# A nanobody against a LytTR-type domain from Jiulongibacter sediminis

One lysine, on a strand of the target, is touched by all three CDR loops of the starting nanobody. The target is an HTH LytTR-type domain-containing protein from Jiulongibacter sediminis, and the binder is a 119-residue VHH. None of these binders has been made or assayed, so every structure and outcome is computed.

Target sequence: MRNSNTLKNPEFRKRPFEMIHVGSRTELLPSEIVLISADISYSYIHLNDGRKLLVSTNIQKLQERLLGIKEMVRVHRSHMINVKYLKTFDEKRAALKNNLSCPISRRKKINLENALNN

Starting nanobody: EVQLVESGGGLVQPGGSLRLSCAASGRTLRAFNMGWFRQAPGQEREFVALIYWFGDDADYSDSAKGRFTISRDNAKNTVYLQMNSLKPEDTGVYFCAAFRVGSNGYDYWGQGTQVTVSS

In silico complex, binder last:
């Protein structure tokens, strides 16, 4: 909301339009993110426009910063996706925008199914 | 169950335009990708266009690129195919189809609408 009284609009916290910090003084809107993949202590972030960023924030911390963004789903211990860009999936893999794909773990497949049903 | 009903077909001269509609009814269409296929007499059914359930991303056959545009109006549960610069080779029955994300193939098909491009 543009008015100065934040008490009348409790939605200001954890809004999907707010930028998140991903490391190296970089901020992103969740809507820009297609796929996050872990690389040891770093993360790759694949963007809607085709760019690929390497950031110092690990995937667990990125997931915590994305808490409350219903579109962002952890599908594997090493991968998180934005379901907005999910083309399809099978038992083992997700196919995403920009010819991206990632594995889906057996234990986390329910997270994906729940996000698609809601 | 999802039911698909196509409309907007007809007779048009070469170079003309048509807009096909596919109205979907039944359960919620969340996570359904929607497509258009066509079939000329004596030919196999061929892919024309696909729109992904998240709205703006689409794939086209080589013959459709640059001439056809697929779009979706989620409030009306309707998918459109805008066909411009029509050619006699575009003549055929146009089918709307849908598959749920995660499905191995198209789960639902419409009955088809005839498009005839002729002088």

Numbering is sequential along each chain and follows no antibody scheme. The lysine is target Lys87, within a stretch from Lys84 to Phe89 that passes from loop into strand. The binder also reaches a second patch around target Leu116.

## F54P

Binder Phe54, in CDR2, rests against target Lys84, Tyr85 and Leu86. With proline here, binding is predicted to be far looser than for the starting design, which stays. The model cannot place the mutant reliably. Proline shortens the side chain and restricts the backbone, and either effect could unsettle CDR2.

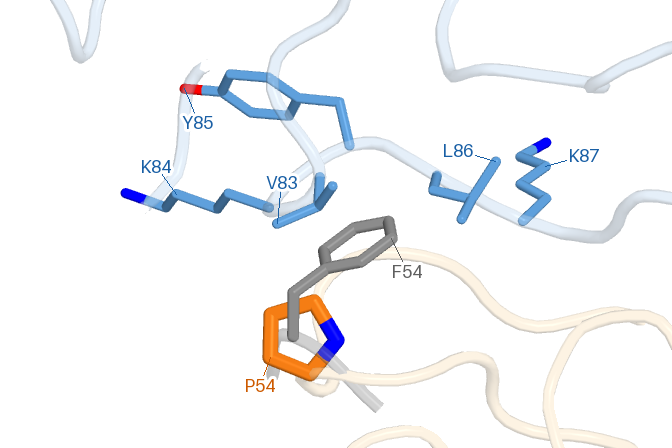
F54P near target Lys84, Tyr85 and Leu86, with the old side chain gray, the new one orange and target residues blue. Only one of the repeated predictions is pictured each time, with dashes for its possible hydrogen bonds; the description keeps to bonds found in a majority of the models.

## R100L and V101L

In CDR3, binder Arg100 hydrogen-bonds to target Asn117, and Val101 lies along Leu86, Lys87, Thr88 and Phe89. Honestly, the double mutant looks like a large step backward in the prediction, and it is dropped. No dependable binding geometry emerges. The longer leucine may crowd the space at 101, but the changes cannot be judged separately.

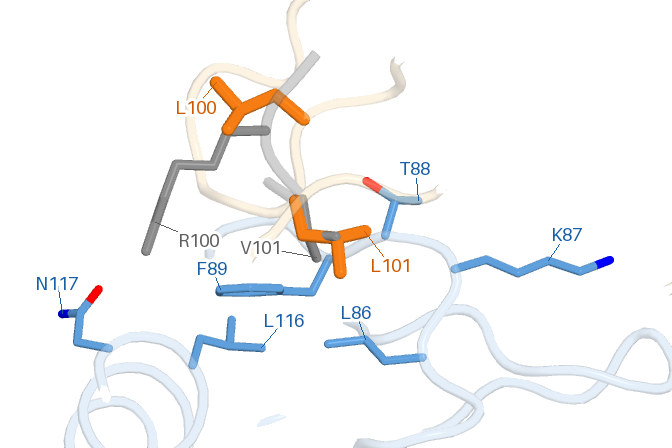
R100L and V101L beside target Leu86 to Phe89, Leu116 and Asn117.

## F99Y and G102M

Binder Phe99 only grazes target Thr88, while Gly102 hydrogen-bonds to it through its own backbone. The computed outcome is a large loss of binding, so neither change is kept. The mutant's placement is uncertain. Methionine may be too bulky so close to the strand, though the new hydroxyl at 99 could also contribute.

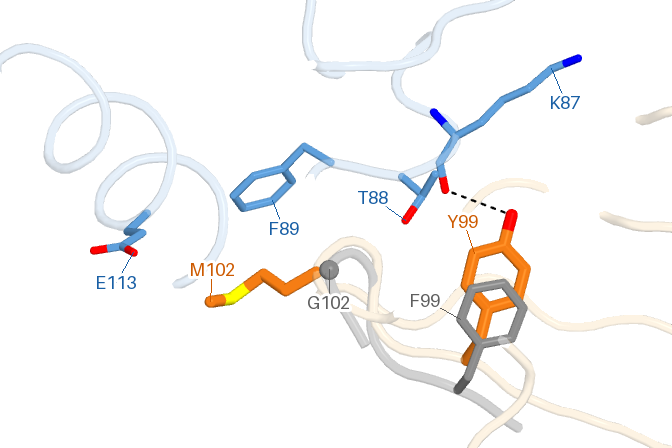
F99Y and G102M near target Lys87, Thr88 and Phe89.

## G102S

Binder Gly102, with its backbone bond to target Thr88, now changes alone. The call is improved predicted binding, and this mutant becomes the best design so far.

Ser102 sits against target Phe89, and the binder shifts. Binder Asn33 gains a hydrogen bond to the Leu86 backbone, and Tyr52 gains contact with Tyr85 and Leu86. In exchange, binder Trp53 loses its bond to the Leu86 backbone, Phe54 leaves Tyr85, and Arg100 releases Asn117. A small side chain may steady CDR3, with the benefit spread over the rearranged interface.

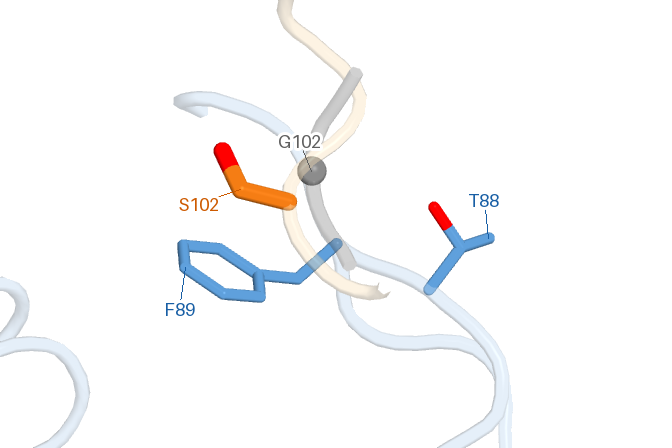
G102S beside target Thr88 and Phe89.

## Y52V

Binder Tyr52, in CDR2, now spans target Tyr85, Leu86, Lys87 and Lys97. With valine, the model expects much looser binding than for the best design so far, and tyrosine stays. The complex has no trustworthy arrangement. Valine probably cannot cover the surface that a flat ring offers to these residues.

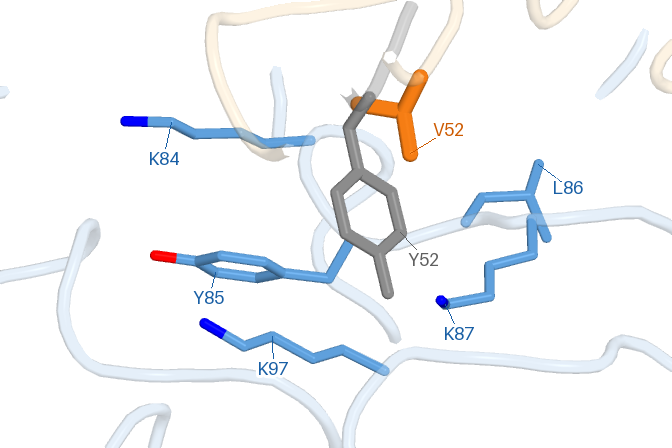
Y52V among target Tyr85, Leu86, Lys87 and Lys97.

## N104R

Binder Asn104, in CDR3, has no lasting contact with the target. In the prediction, N104R looks like a wash, and it is not carried forward. Arg104 does form a salt bridge with target Glu91. At the rim of an interface, such a pair may only repay the cost of displacing water and ordering a long side chain.

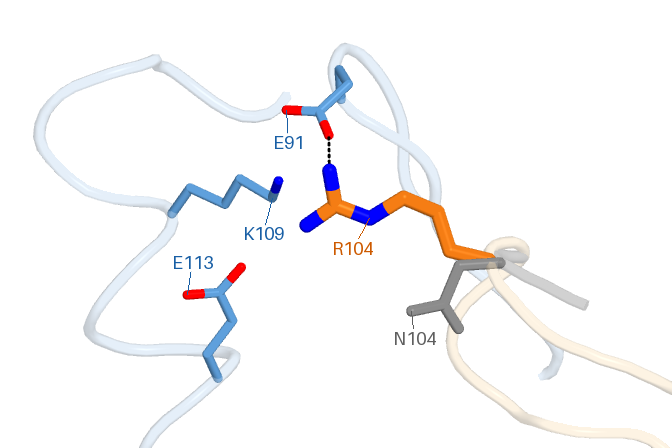
N104R with target Glu91, Lys109 and Glu113.

## D59H

Binder Asp59, in CDR2, brushes target Lys87 and Lys97. The outcome of D59H is a steep loss of predicted binding, so aspartate remains. The model finds no convincing way to seat this mutant. A negative charge near two lysines may matter even with little direct contact, and histidine removes it while adding bulk.

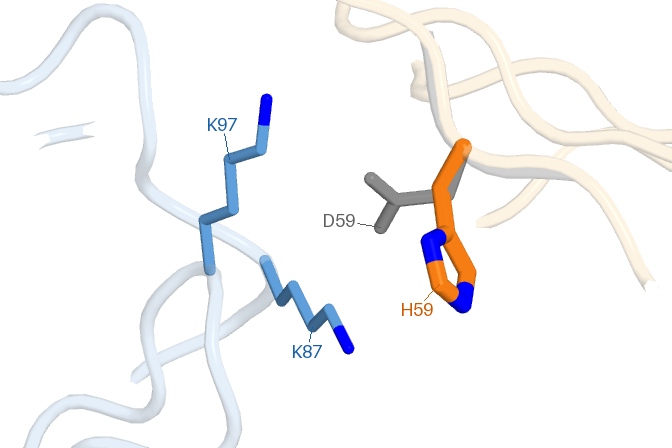
D59H near target Lys87 and Lys97, with the mutant laid onto the earlier design's pose.

## R30S and V101H

Binder Arg30, in CDR1, hydrogen-bonds to the backbone of target Leu116 and Asn118. Binder Val101 touches Leu86, Phe89 and Leu116, and its backbone bonds to Thr88 and to the Phe89 backbone. Computed binding is greatly weakened, and both changes are dropped. The binder's position becomes unclear. Serine lacks arginine's reach, and histidine brings a polar ring among hydrophobic residues, so either could be responsible.

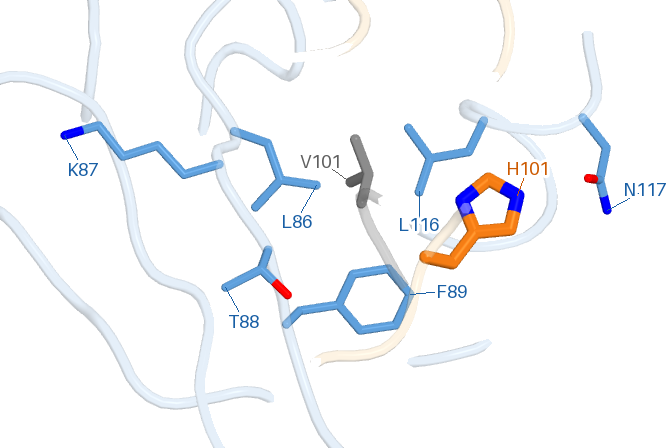
V101H with target Leu86, Thr88, Phe89 and Leu116.

## Y52W

Binder Tyr52, still against target Tyr85, Leu86, Lys87 and Lys97, becomes tryptophan. The model calls this mutant far looser than the best design so far, and it is set aside. Its placement is unreliable. Since both a smaller residue and a larger aromatic fare badly, the site seems to need tyrosine's particular shape, and perhaps its hydroxyl.

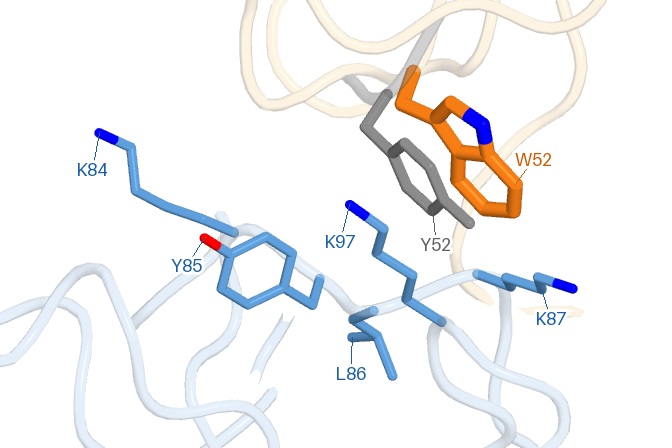
Y52W among target Tyr85, Leu86, Lys87 and Lys97.

## F54L

In the current arrangement, binder Phe54 leans on target Glu71 and Lys84. F54L looks like an improvement in predicted binding and becomes the best design so far. Leu54 keeps the Lys84 contact but adds none, so the contacts do not explain the gain. Leucine may fit the lysine's hydrocarbon stem more easily than a ring, without proline's backbone restriction.

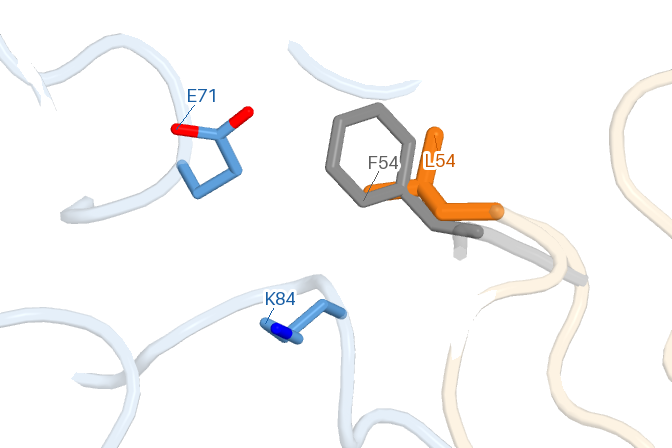
F54L beside target Glu71 and Lys84.

## F32Y and R100H

Binder Phe32, in CDR1, has no persistent target contact, and Arg100 now only skims Lys87 and Thr88. The modelled outcome is a gain in binding, and both changes join the best design so far. Tyr32 remains off the target, and His100 touches it as lightly as arginine did. Elsewhere, binder Asp59 gains a salt bridge with target Lys87. The effect is probably indirect, perhaps through loop shape or less positive charge near the lysines, and neither change can be credited alone.

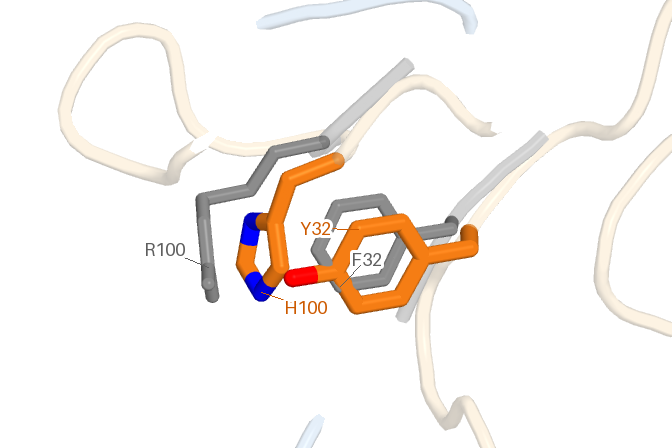
F32Y and R100H, with no target residue close enough to be drawn.

## N104P

Binder Asn104 now has a faint contact with target Glu91. With proline, predicted binding is weakened, and asparagine is retained. Pro104 just reaches Thr88 and Phe89, while neighboring binder Ser103 loses both hydrogen bonds to the Phe89 backbone. Binder Asp59 trades its salt bridge with Lys87 for one with Lys97, and Asp56 gains one with Lys84. Since arginine is tolerated here, the likely trouble is proline bending CDR3 out of register with the strand.

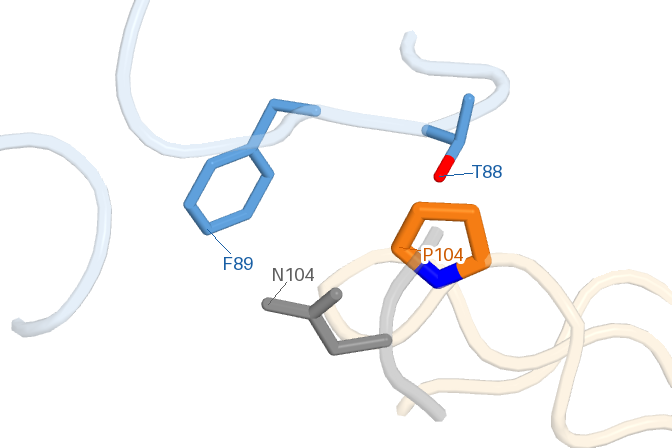
N104P near target Thr88 and Phe89, with the old binder laid onto the new pose.

## W53Y and D57N

In CDR2, binder Trp53 hydrogen-bonds to the target Val83 backbone and rests on Val83 and Leu116. Binder Asp57 touches Tyr85 and Lys97, forming a salt bridge with the lysine. This mutant is expected to bind far more loosely than the best design so far, and it is discarded.

Tyr53 holds no stable contact, and Asn57 keeps only Tyr85. Binder Leu54 picks up Val83, while the Ala58 backbone and Asp59 engage Lys97. These additions apparently cannot replace the indole contacts and the original charge pair, though each change's share is unknown.

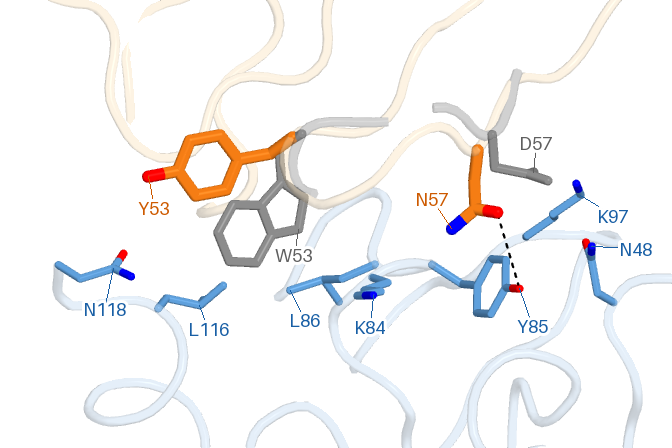
W53Y and D57N with target Tyr85, Leu86, Lys97 and Leu116.

## V101Y

Binder Val101 sits among target Leu86, Phe89 and Leu116, with its backbone bonded to Thr88 and Phe89. V101Y looks like a big step backward in the model, so valine stays. Tyr101 keeps both backbone bonds and adds a hydrogen bond to the Leu116 backbone, but loses the packing against Phe89. A compact hydrophobic fit seems to matter more than the extra bond. The leucine and histidine mutants agree, although each carries a second change.

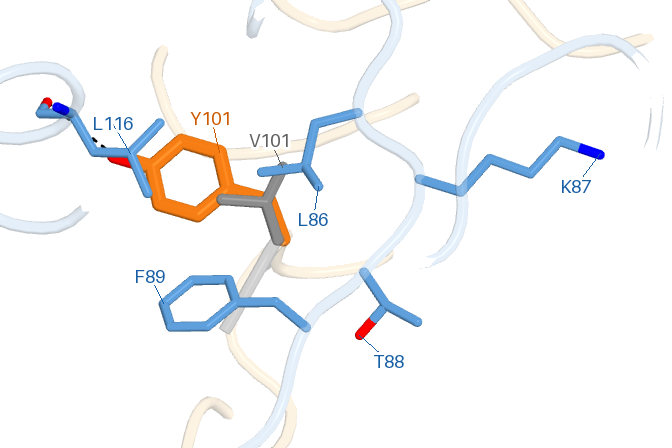
V101Y with target Leu86, Thr88, Phe89 and Leu116.

## S102G

Binder Ser102, which rests on target Phe89, returns to glycine. The predicted outcome is a loss of binding, and serine is kept. Gly102 only grazes Thr88, Phe89 and Leu116. Binder Val101 loses its Thr88 bond and Phe89 packing, and Asn33 loses its bond to the Lys87 backbone, although Asp59 gains a salt bridge with Lys97. This supports the idea that serine helps hold its neighbors in place.

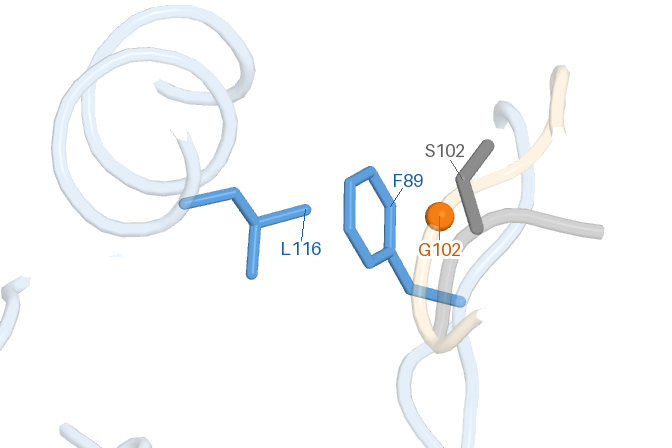
S102G near target Phe89 and Leu116.

## N33E and L54D

Binder Asn33, in CDR1, hydrogen-bonds to the backbone of target Leu86 and Lys87, while Leu54 touches Glu71 and Lys84. The computed call is sharply weakened binding, and neither change is adopted. The model settles on no credible complex. Glutamate lacks asparagine's hydrogen-bond donor, and aspartate at 54 puts a negative charge near Glu71. Either or both could hurt.

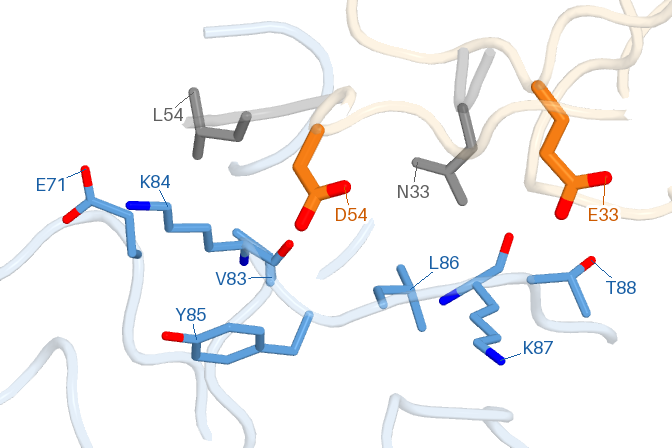
N33E and L54D with target Glu71, Lys84, Leu86 and Lys87.

## N33D

Binder Asn33, bonded to the backbone of target Leu86 and Lys87, changes alone to aspartate. Binding is predicted to be far looser than for the best design so far, so asparagine stays. Again the placement is uncertain. Aspartate has nearly the same shape, which points to chemistry: like glutamate, it is charged and cannot donate a side-chain hydrogen bond to a backbone carbonyl.

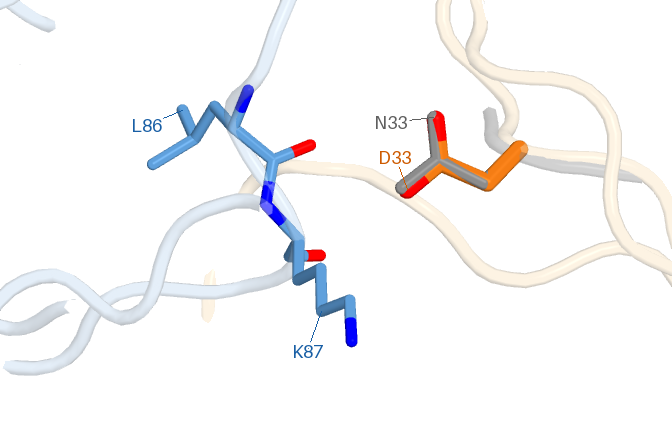
N33D beside target Leu86 and Lys87, with the mutant laid onto the earlier design's pose.

## The best design overall

The best design carries G102S, F54L, F32Y and R100H. It is predicted to bind far better than the start, and its interface is modelled with confidence.

Final nanobody: EVQLVESGGGLVQPGGSLRLSCAASGRTLRAYNMGWFRQAPGQEREFVALIYWLGDDADYSDSAKGRFTISRDNAKNTVYLQMNSLKPEDTGVYFCAAFHVSSNGYDYWGQGTQVTVSS

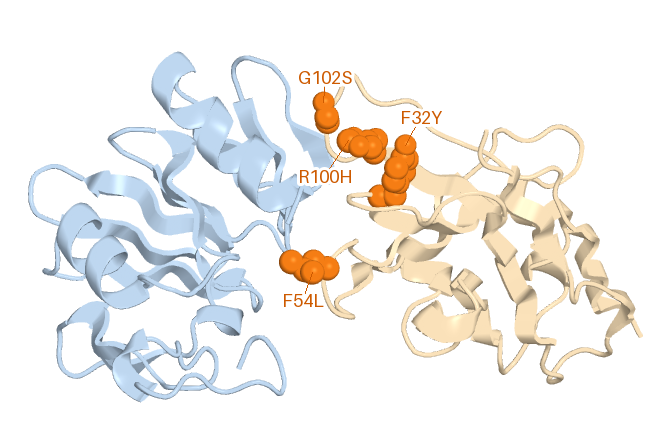
The whole final complex, with the target pale blue, the binder pale orange and the side chains that differ from the start as orange spheres.

## What this target wants from a binder

The predictions favor a binder that hydrogen-bonds along the target backbone from Leu86 to Phe89. Binder Asn33 serves one end with a neutral amide, and the backbones of Val101 and Ser103 serve the other. Position 101 suits a compact hydrophobic side chain among target Leu86, Phe89 and Leu116, and position 102 does better with serine than glycine.

In CDR2, the predictions favor tyrosine at 52, leucine at 54 and aspartate at 59, facing target Lys87. Binder Trp53, Asp57 and Arg30 also look worth keeping for their contacts with Val83, Lys97 and the Leu116 patch, respectively, though each is changed only as part of a pair.

The modelled results argue against an acid at 33, resizing the side chain at 52, bulk at 101, and proline at 54 or 104. An added salt bridge or hydrogen bond is not enough to raise predicted binding, especially if it comes with a poorer fit along the strand.